# Predicted effects of sequence changes in a nanobody against Rho-binding antiterminator

The target is Rho-binding antiterminator from Shewanella, and the binder is a nanobody. Residues are numbered sequentially along each chain as shown, not by an antibody scheme.

Target sequence: MKQSEEQNILACEYHDYIEIICLYRYNVTITLTDNRLIQGQFHTTGFTTHQQHKYEVIKGFDDNQHPIEVKLTEIVKIDVNNQNAQFSSVRFDL

Starting nanobody sequence: QVQLVESGGGLVQPGRSLRLSCAASGYIISLYVTAWYRQAPGKQRELVASILRSGRTLYADSVKGRFTISRDNGKNTVYLQMNSLKPEDTAVYYCNVDQRGYWGQGTQVTVSS

A model of the two together, with the target as the first chain:
């Protein structure tokens, strides 16, 4: 399967939205691949290691002030709860 | 580890230009988000311009069309080109990477006739 065009475009677009929510400190609702919803504010990115592989994560706090990490590959959708934000909703094709 | 050195500030007349530099060491600048902030006396620090890992740029409305953020990966440096400067642009300018908590001394920009 030839994936170079679509995969590259999706990867770039995907990271932009992650970076925007952290830069502006938006209050967001994240829909995960297993259909769980996470509400919170994320402020930085980082990596987590599993079985000698690094996975990029976003880090922040949920609405109960508990620290949380979300793997970028597990995000299906981000909804921004702030008004006048750079975007209101984005869905990622995984 | 990560070090950021801001430079390029100065005293200039309105309508003139300055270019600020944010030189990075200890990491590859293109792998992270870099942003310029400014703080004027008595005001809160505000986001002025940012460049994302993809190269996409974002600007505050007050500087859009006058300021340009750019990245030179060969020099591991991010620049802020500030054209058509106004007295309202007077501030200490800081660069920051990946929203980390490091804030250097900044570089003073003063626009005065």
């Amino acid at each position: 399967m030839k994936q170079s065009e679509e995969q590259n475009i999706l990867a770039c677009e995907y990271h932009d939205y992650i970076e925007i929510i952290c830069l502006y400190r938006y209050n967001v609702t994240i829909t995960l691949t297993d259909n769980r919803l996470i509400q919170g504010q994320f402020h930085t990115t980082g990596f987590t290691t599993h079985q000698q592989h690094k996975y990029e994560v976003i880090k922040g706090f949920d609405d109960n002030q508990h620290p949380i990490e979300v793997k970028l590959t597990e995000i299906v959708k981000i909804d921004v709860n702030n008004q006048n934000a750079q975007f209101s909703s984005v869905r990622f094709d995984l | 580890q990560v070090q950021l050195v801001e430079s390029g500030g100065g005293l200039v007349q309105p309508g003139r230009s300055l270019r600020l530099s944010c030189a990075a060491s200890g990491y590859i600048i293109s792998l992270y988000v870099t942003a310029w902030y400014r703080q004027a006396p008595g005001k809160q620090r505000e986001l002025v311009a940012s460049i994302l890992r993809s190269g996409r740029t974002l600007y505050a409305d007050s500087v859009k069309g006058r300021f340009t953020i750019s990245r030179d990966n060969g020099k591991n440096t991010v620049y802020l080109q500030m054209n058509s400067l106004k007295p309202e642009d007077t501030a200490v300018y800081y660069c920051n990477v990946d929203q980390r908590g490091y804030w250097g001394q900044g570089t003073q920009v003063t626009v005065s006739s």

All structures, contacts and changes in binding described here were computed, and none was confirmed by measurement.

## CDR loops around E19 and L23

Design 1 combined V33I/S54I. In the starting nanobody, V33 in CDR1 packed against target E19, while S54 in CDR2 hydrogen-bonded to target D16. Predicted affinity fell sharply, and the starting nanobody remained the incumbent. The model gave no reliable placement for either new side chain. Isoleucine cannot replace serine's side-chain hydrogen bond, which may have contributed, but the paired swaps leave their separate effects unknown.

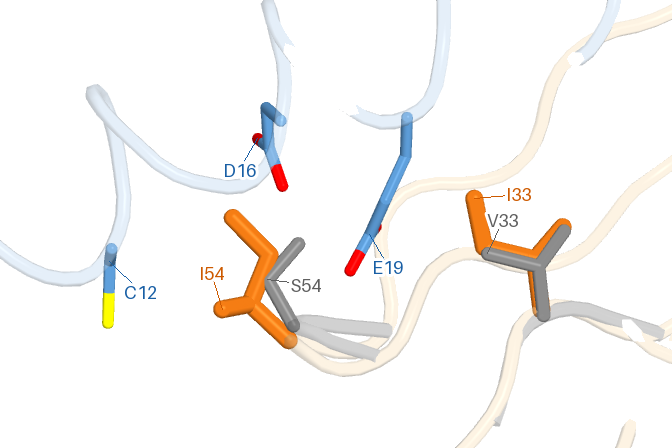
Close-up of V33I/S54I laid onto the earlier design's pose, with the old side chains in gray, the new ones in orange and target residues C12, D16 and E19 in blue. Throughout, dashed lines are the polar contacts of just the one model drawn; the text counts only contacts that most of the models share.

Design 2 carried the single swap Q99T in CDR3. The Q99 side chain had hydrogen-bonded to the backbone of target C22 and packed against target L23. The predicted effect was close to neutral, and the incumbent was kept. T99 still packed against L23 but lost the bond to C22, and R56 in CDR2 no longer packed on target D16. The retained contact with L23 may have helped offset those losses.

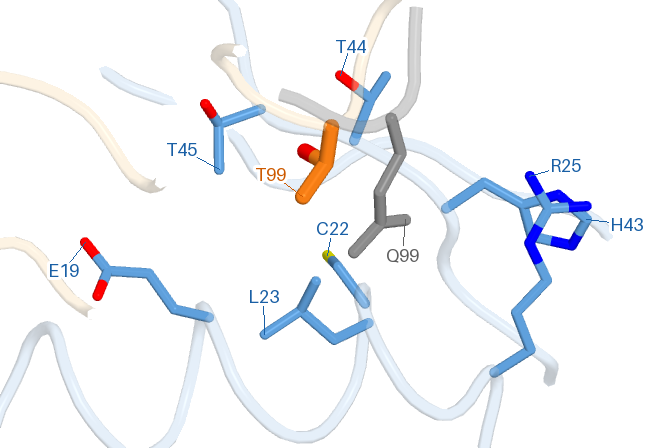
Close-up of Q99T, with target residues E19, C22, L23, R25, H43, T44 and T45 drawn.

Design 3 joined R53I in CDR2 with R100N in CDR3. R53 had packed on target E19, bonded to it through its own backbone, and formed salt bridges with target E19 and E56. R100 had no steady target contact. This pair was a better predicted binder and became the incumbent. I53 kept the packing and the backbone hydrogen bond to E19 but gave up both salt bridges; N100 gained no steady contact. The contacts do not explain the gain, nor show which swap produced it.

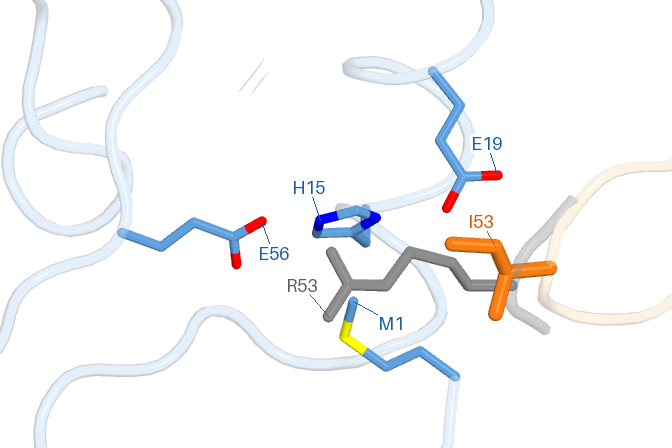
Close-up of R53I, with target residues M1, H15, E19 and E56 drawn.

## CDR2 over the helix and the edge of CDR3

Design 4 placed two tyrosines in CDR2, L52Y/R56Y. L52 had packed across target D16, E19 and I20, whereas R56 made only light contact with D16, Y17 and I20. The result was a large predicted loss, so the incumbent carried forward unchanged. No dependable pose emerged for the new pair. Tyrosine is bulkier than leucine and may have fitted poorly at position 52, although the double change cannot assign the loss to that residue.

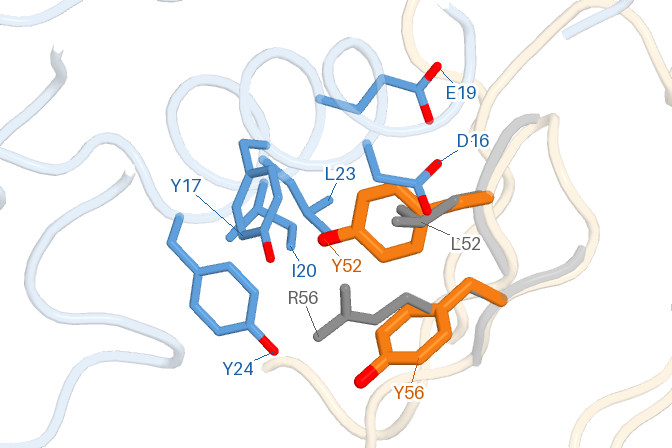
Close-up of L52Y/R56Y laid onto the earlier design's pose, with target residues D16, Y17, E19, I20, L23 and Y24 drawn.

Design 5 tested D98N in CDR3, where D98 made slight contact with target T44. It ranked level with the incumbent, which was retained. N98 touched T44 and neighboring target H43, again only lightly. The swap removed a negative charge while keeping a similar size; with so little contact on either side of the change, that charge probably mattered little here.

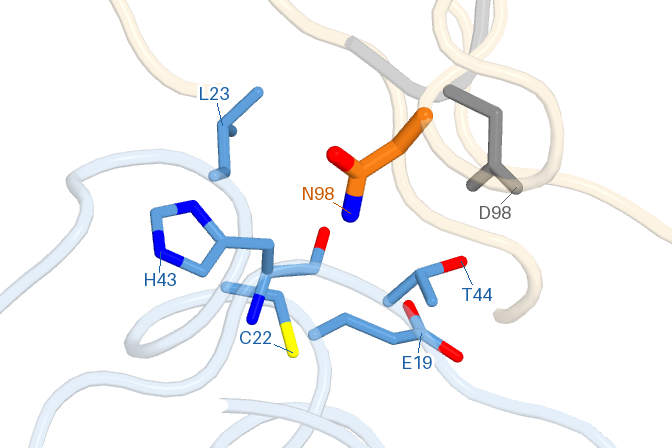
Close-up of D98N, with target residues E19, C22, L23, H43 and T44 drawn.

Design 6 changed two nonpolar CDR2 residues, I53F/L58M. I53 had packed on target E19 and hydrogen-bonded to it through its backbone, and L58 had packed on target I20. The variant ranked much lower, leaving the incumbent in place. Neither replacement could be placed with confidence. Phenylalanine's larger aromatic side chain may have been hard to accommodate near E19, but the contribution of L58M was not separated.

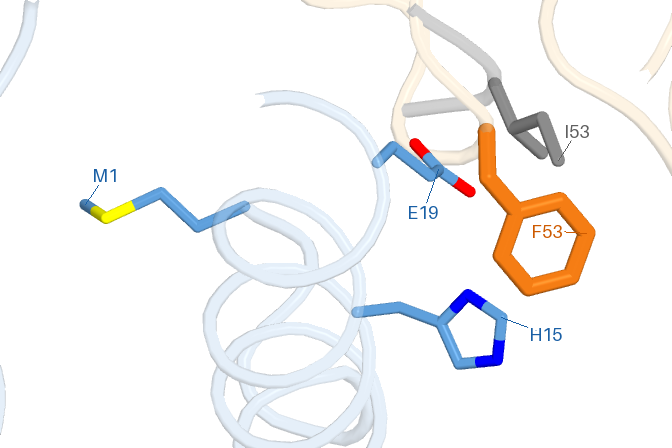
Close-up of I53F, with target residues M1, H15 and E19 drawn.

## CDR1 and CDR2 beside the target helix

Design 7 paired V33M in CDR1 with L52I in CDR2. In the incumbent, V33 packed on target E19 and L23, while L52 covered target D16, E19 and I20. The predicted effect was strongly negative, and neither swap was carried forward. The predicted complex was too uncertain to assign new contacts. Both replacements are nonpolar, so loss of greasy character is not an obvious cause; altered side-chain shape is a possible one.

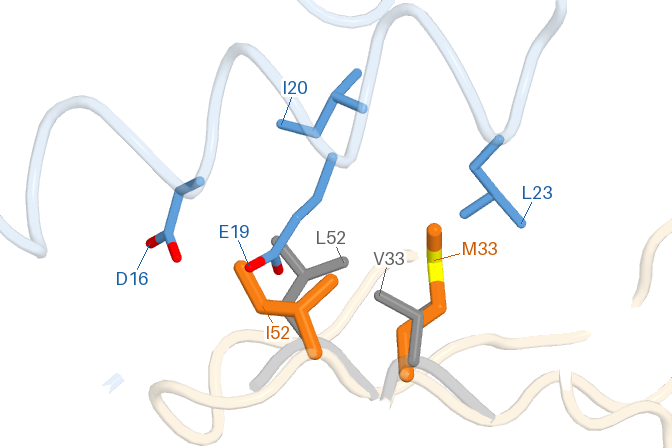
Close-up of V33M/L52I laid onto the earlier design's pose, with target residues D16, E19, I20 and L23 drawn.

Design 8 brought together the neighboring CDR2 swaps I53V/S54N. I53 supplied packing and a backbone hydrogen bond at target E19, and S54 hydrogen-bonded to target D16. This was a far poorer predicted binder, and the incumbent stood. No trustworthy interface was recovered for V53 or N54. Valine is smaller than isoleucine and asparagine larger than serine, so either size change might have disturbed the fit; the pair does not distinguish them.

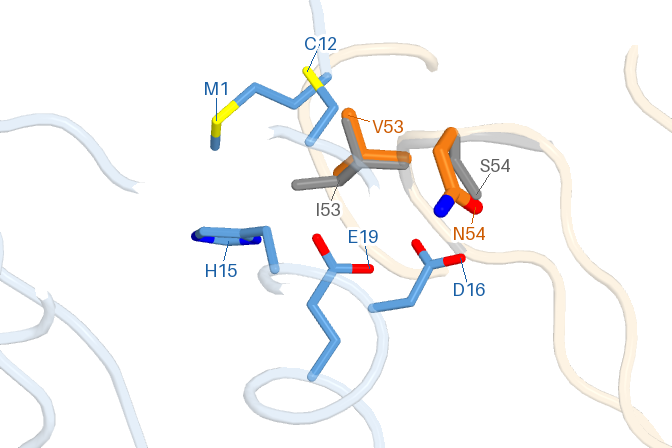
Close-up of I53V/S54N laid onto the earlier design's pose, with target residues M1, C12, H15, D16 and E19 drawn.

Design 9 made one swap in CDR1, A35E. A35 was a small residue in light contact with target L23. Predicted affinity dropped heavily, and alanine stayed in the incumbent. E35 had no confidently modelled position. The likely problem was the introduction of a larger, negatively charged side chain beside nonpolar L23.

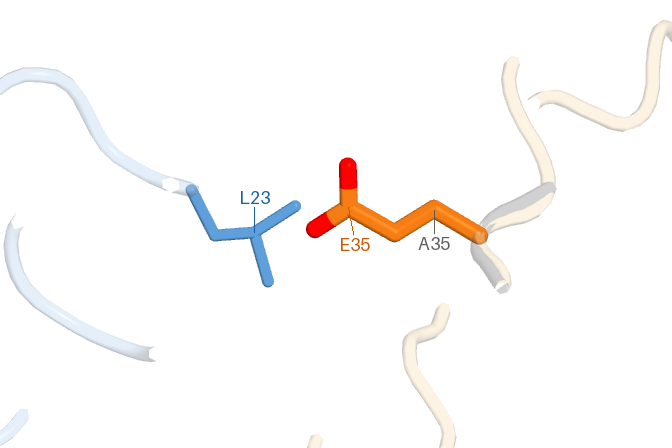
Close-up of A35E laid onto the earlier design's pose, with target residue L23 drawn.

## CDR3 at C22, L23 and T44

Design 10 returned to CDR3 with Q99L. In the incumbent, Q99 made only loose contacts with target C22, L23, R25 and H43. The swap brought a predicted gain, and L99 entered the incumbent. Leucine packed on target C22, L23 and T44, and its backbone hydrogen-bonded to T44. Nearby S50 in CDR2 also came to pack on L23. A nonpolar side chain probably suited the surface around L23 better than the polar glutamine.

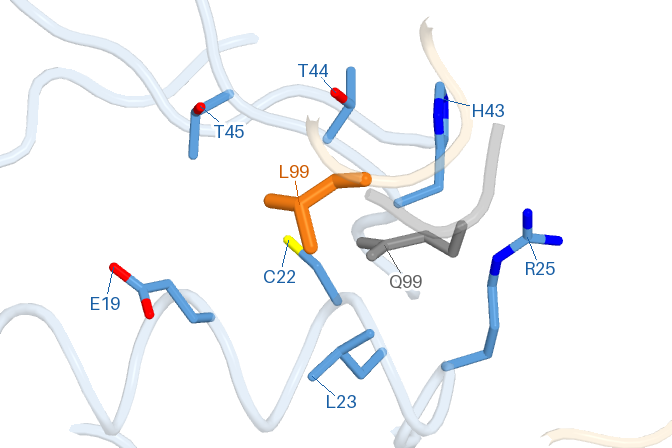
Close-up of Q99L, with target residues E19, C22, L23, R25, H43, T44 and T45 drawn.

Design 11 tested S54D alone in CDR2. S54 was still hydrogen-bonded to target D16. The variant fell far below the incumbent in predicted binding, and serine was retained. The modelling did not resolve a reliable position for D54. Aspartate would put a negative charge near the negatively charged D16, making repulsion a plausible reason for the loss.

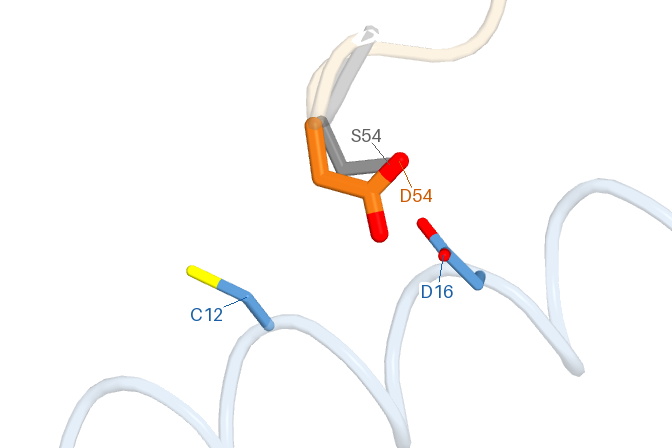
Close-up of S54D laid onto the earlier design's pose, with target residues C12 and D16 drawn.

Design 12 examined L52R, again as a single CDR2 swap. L52 packed on target D16, E19 and I20. A large predicted loss followed, and the incumbent kept its leucine. R52 could not be assigned a secure pose. Arginine's charge might be expected to attract D16 and E19, but the long, charged side chain was probably a poor substitute for leucine's compact nonpolar one.

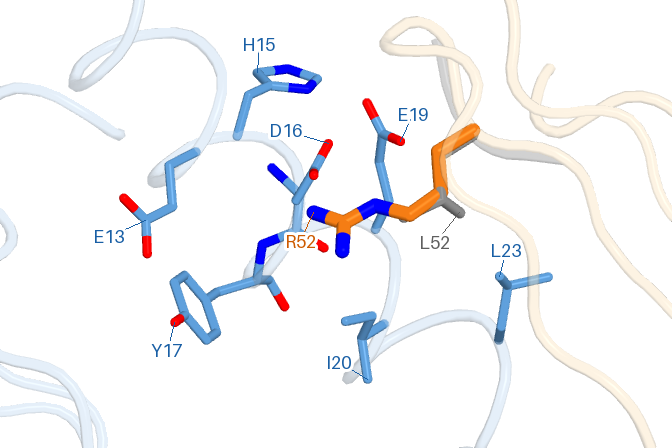
Close-up of L52R laid onto the earlier design's pose, with target residues E13, H15, D16, Y17, E19, I20 and L23 drawn.

Design 13 replaced the new CDR3 leucine with asparagine, L99N. L99 had packed on target C22, L23 and T44 and bonded to T44 through its backbone. The change ranked lower, so L99 remained. N99 used its side chain to hydrogen-bond to the backbones of target C22 and H43, but the leucine contacts disappeared, as did the packing of S50 on L23. The new polar contacts probably did not make up for the lost nonpolar packing.

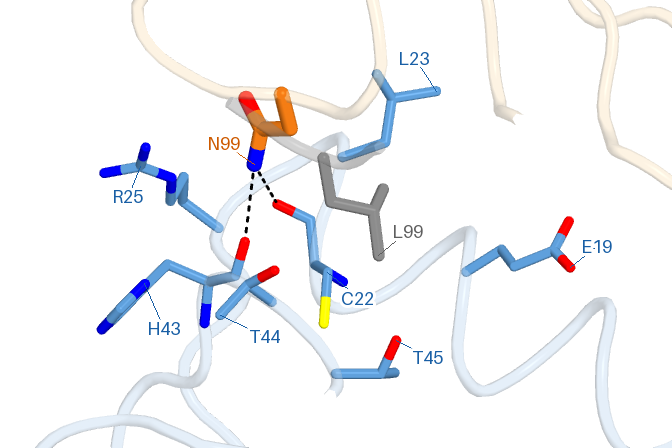
Close-up of L99N, with target residues E19, C22, L23, R25, H43, T44 and T45 drawn.

## CDR2 at D16 and E19, with CDR1 and CDR3 neighbors

Design 14 isolated I53H in CDR2. I53 packed on target E19 and hydrogen-bonded to it through its backbone. The swap gave a poorer predicted binder, and isoleucine was kept. H53 preserved the backbone bond but lost the packing. Histidine's more polar side chain may have been less suited to that packing role.

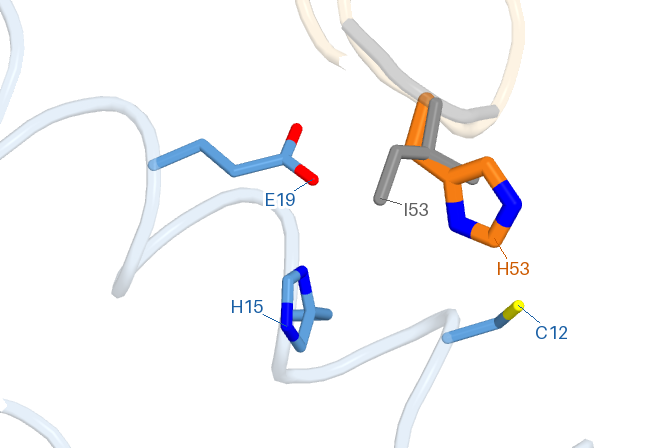
Close-up of I53H, with target residues C12, H15 and E19 drawn.

Design 15 combined S54G in CDR2 with D98S in CDR3. S54 held its hydrogen bond to target D16; D98 lightly touched target T44 and T45. There was a predicted loss, and both original residues stayed. G54 only brushed D16, and S98 only T44. R56 gained packing on D16, while L99 lost its backbone bond to T44. Glycine has no side chain with which to replace serine's bond, a likely contributor, though the two swaps were not separated.

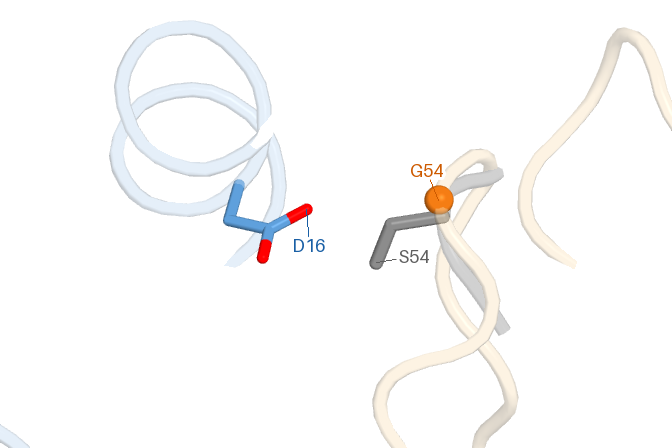
Close-up of S54G, with target residue D16 drawn.

Design 16 paired R56K in CDR2 with N100E in CDR3. R56 made slight contact with target D16 and I20, and N100 with target R25 and H43. Predicted binding was essentially unchanged, and the incumbent was retained. K56 still grazed D16, while E100 packed on R25 and formed a salt bridge with it, as their opposite charges allow. Why this added contact brought no predicted gain is not clear from the model.

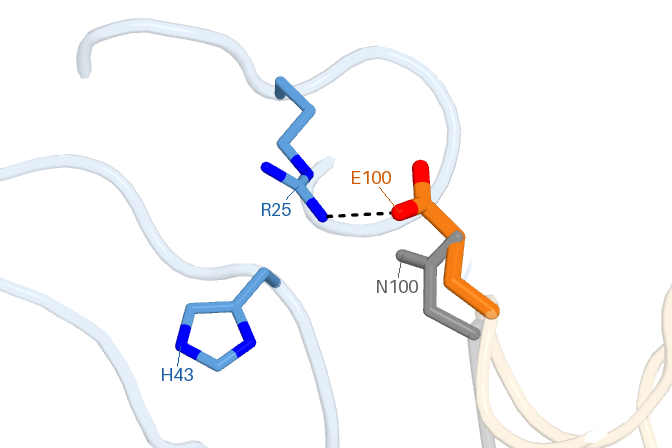
Close-up of N100E, with target residues R25 and H43 drawn.

Design 17 joined A35F in CDR1 with S54T in CDR2. A35 lightly touched target L23, and S54 hydrogen-bonded to target D16. The pair ranked far lower, and neither swap was adopted. Its interface could not be modelled with confidence. Both replacements are larger than the originals, so crowding is a possible cause, but the share owed to each is unknown.

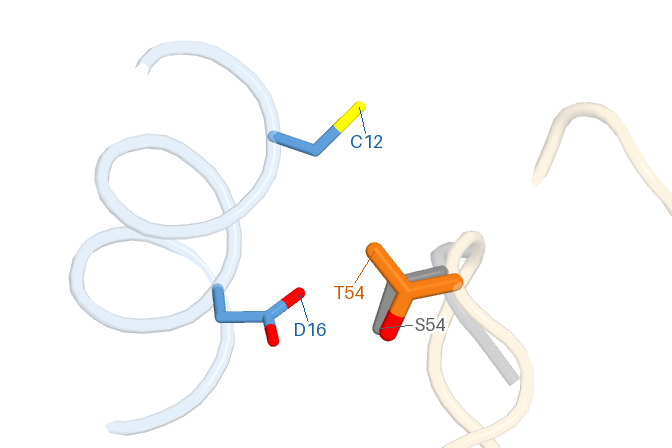
Close-up of S54T laid onto the earlier design's pose, with target residues C12 and D16 drawn.

Design 18 tested S54Y by itself. The starting contact was again the S54 hydrogen bond to target D16. Predicted affinity declined greatly, and S54 was kept. Y54 packed on target C12 instead of bonding to D16, and L99 lost its backbone bond to T44. Tyrosine's much larger aromatic side chain probably could not take over the role of the small serine.

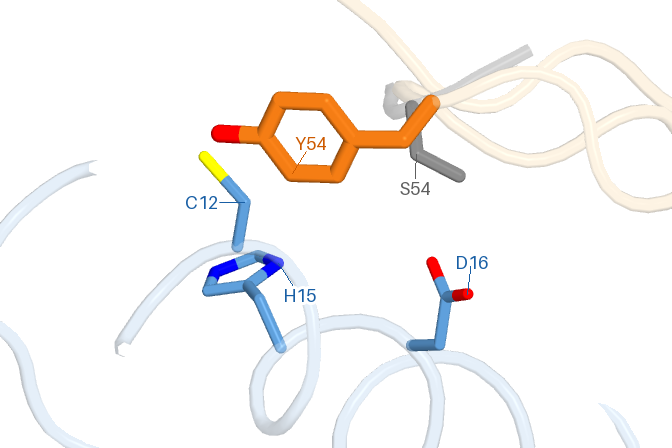
Close-up of S54Y, with target residues C12, H15 and D16 drawn.

## The final interface and what the target favors

The overall best design carried R53I/R100N and Q99L, and was a far better predicted binder than the starting nanobody.

Final nanobody sequence: QVQLVESGGGLVQPGRSLRLSCAASGYIISLYVTAWYRQAPGKQRELVASILISGRTLYADSVKGRFTISRDNGKNTVYLQMNSLKPEDTAVYYCNVDLNGYWGQGTQVTVSS

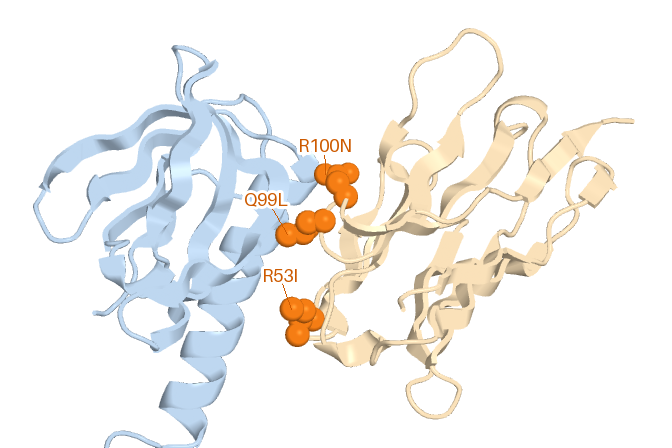
The whole final complex, with the target in pale blue, the binder in pale orange and the side chains that differ from the start as orange spheres.

The predictions favor a compact nonpolar surface in the binder, with a small polar residue at one point. L52 is best kept as leucine over target D16, E19 and I20: arginine alone brought a large predicted loss, and tyrosine and isoleucine fared badly in pairs. At position 99, leucine suits C22, L23 and T44 better than glutamine or asparagine. Isoleucine at 53 is favored over histidine beside E19; its advantage over arginine is less certain, because R100N changed with it.

Position 54 favors serine, which hydrogen-bonds to D16. Aspartate and tyrosine each caused large predicted losses alone, and every other replacement ranked lower as part of a pair. A35 should probably stay small and uncharged near L23. V33 and L58 are sensible to keep, but their replacements were tested only in combinations.

The outer positions look more tolerant: D98N alone, and R56K with N100E, left predicted binding about the same. The main things to avoid are charge or excess bulk at the close-packed positions, and trading nonpolar packing at L23 for new polar contacts.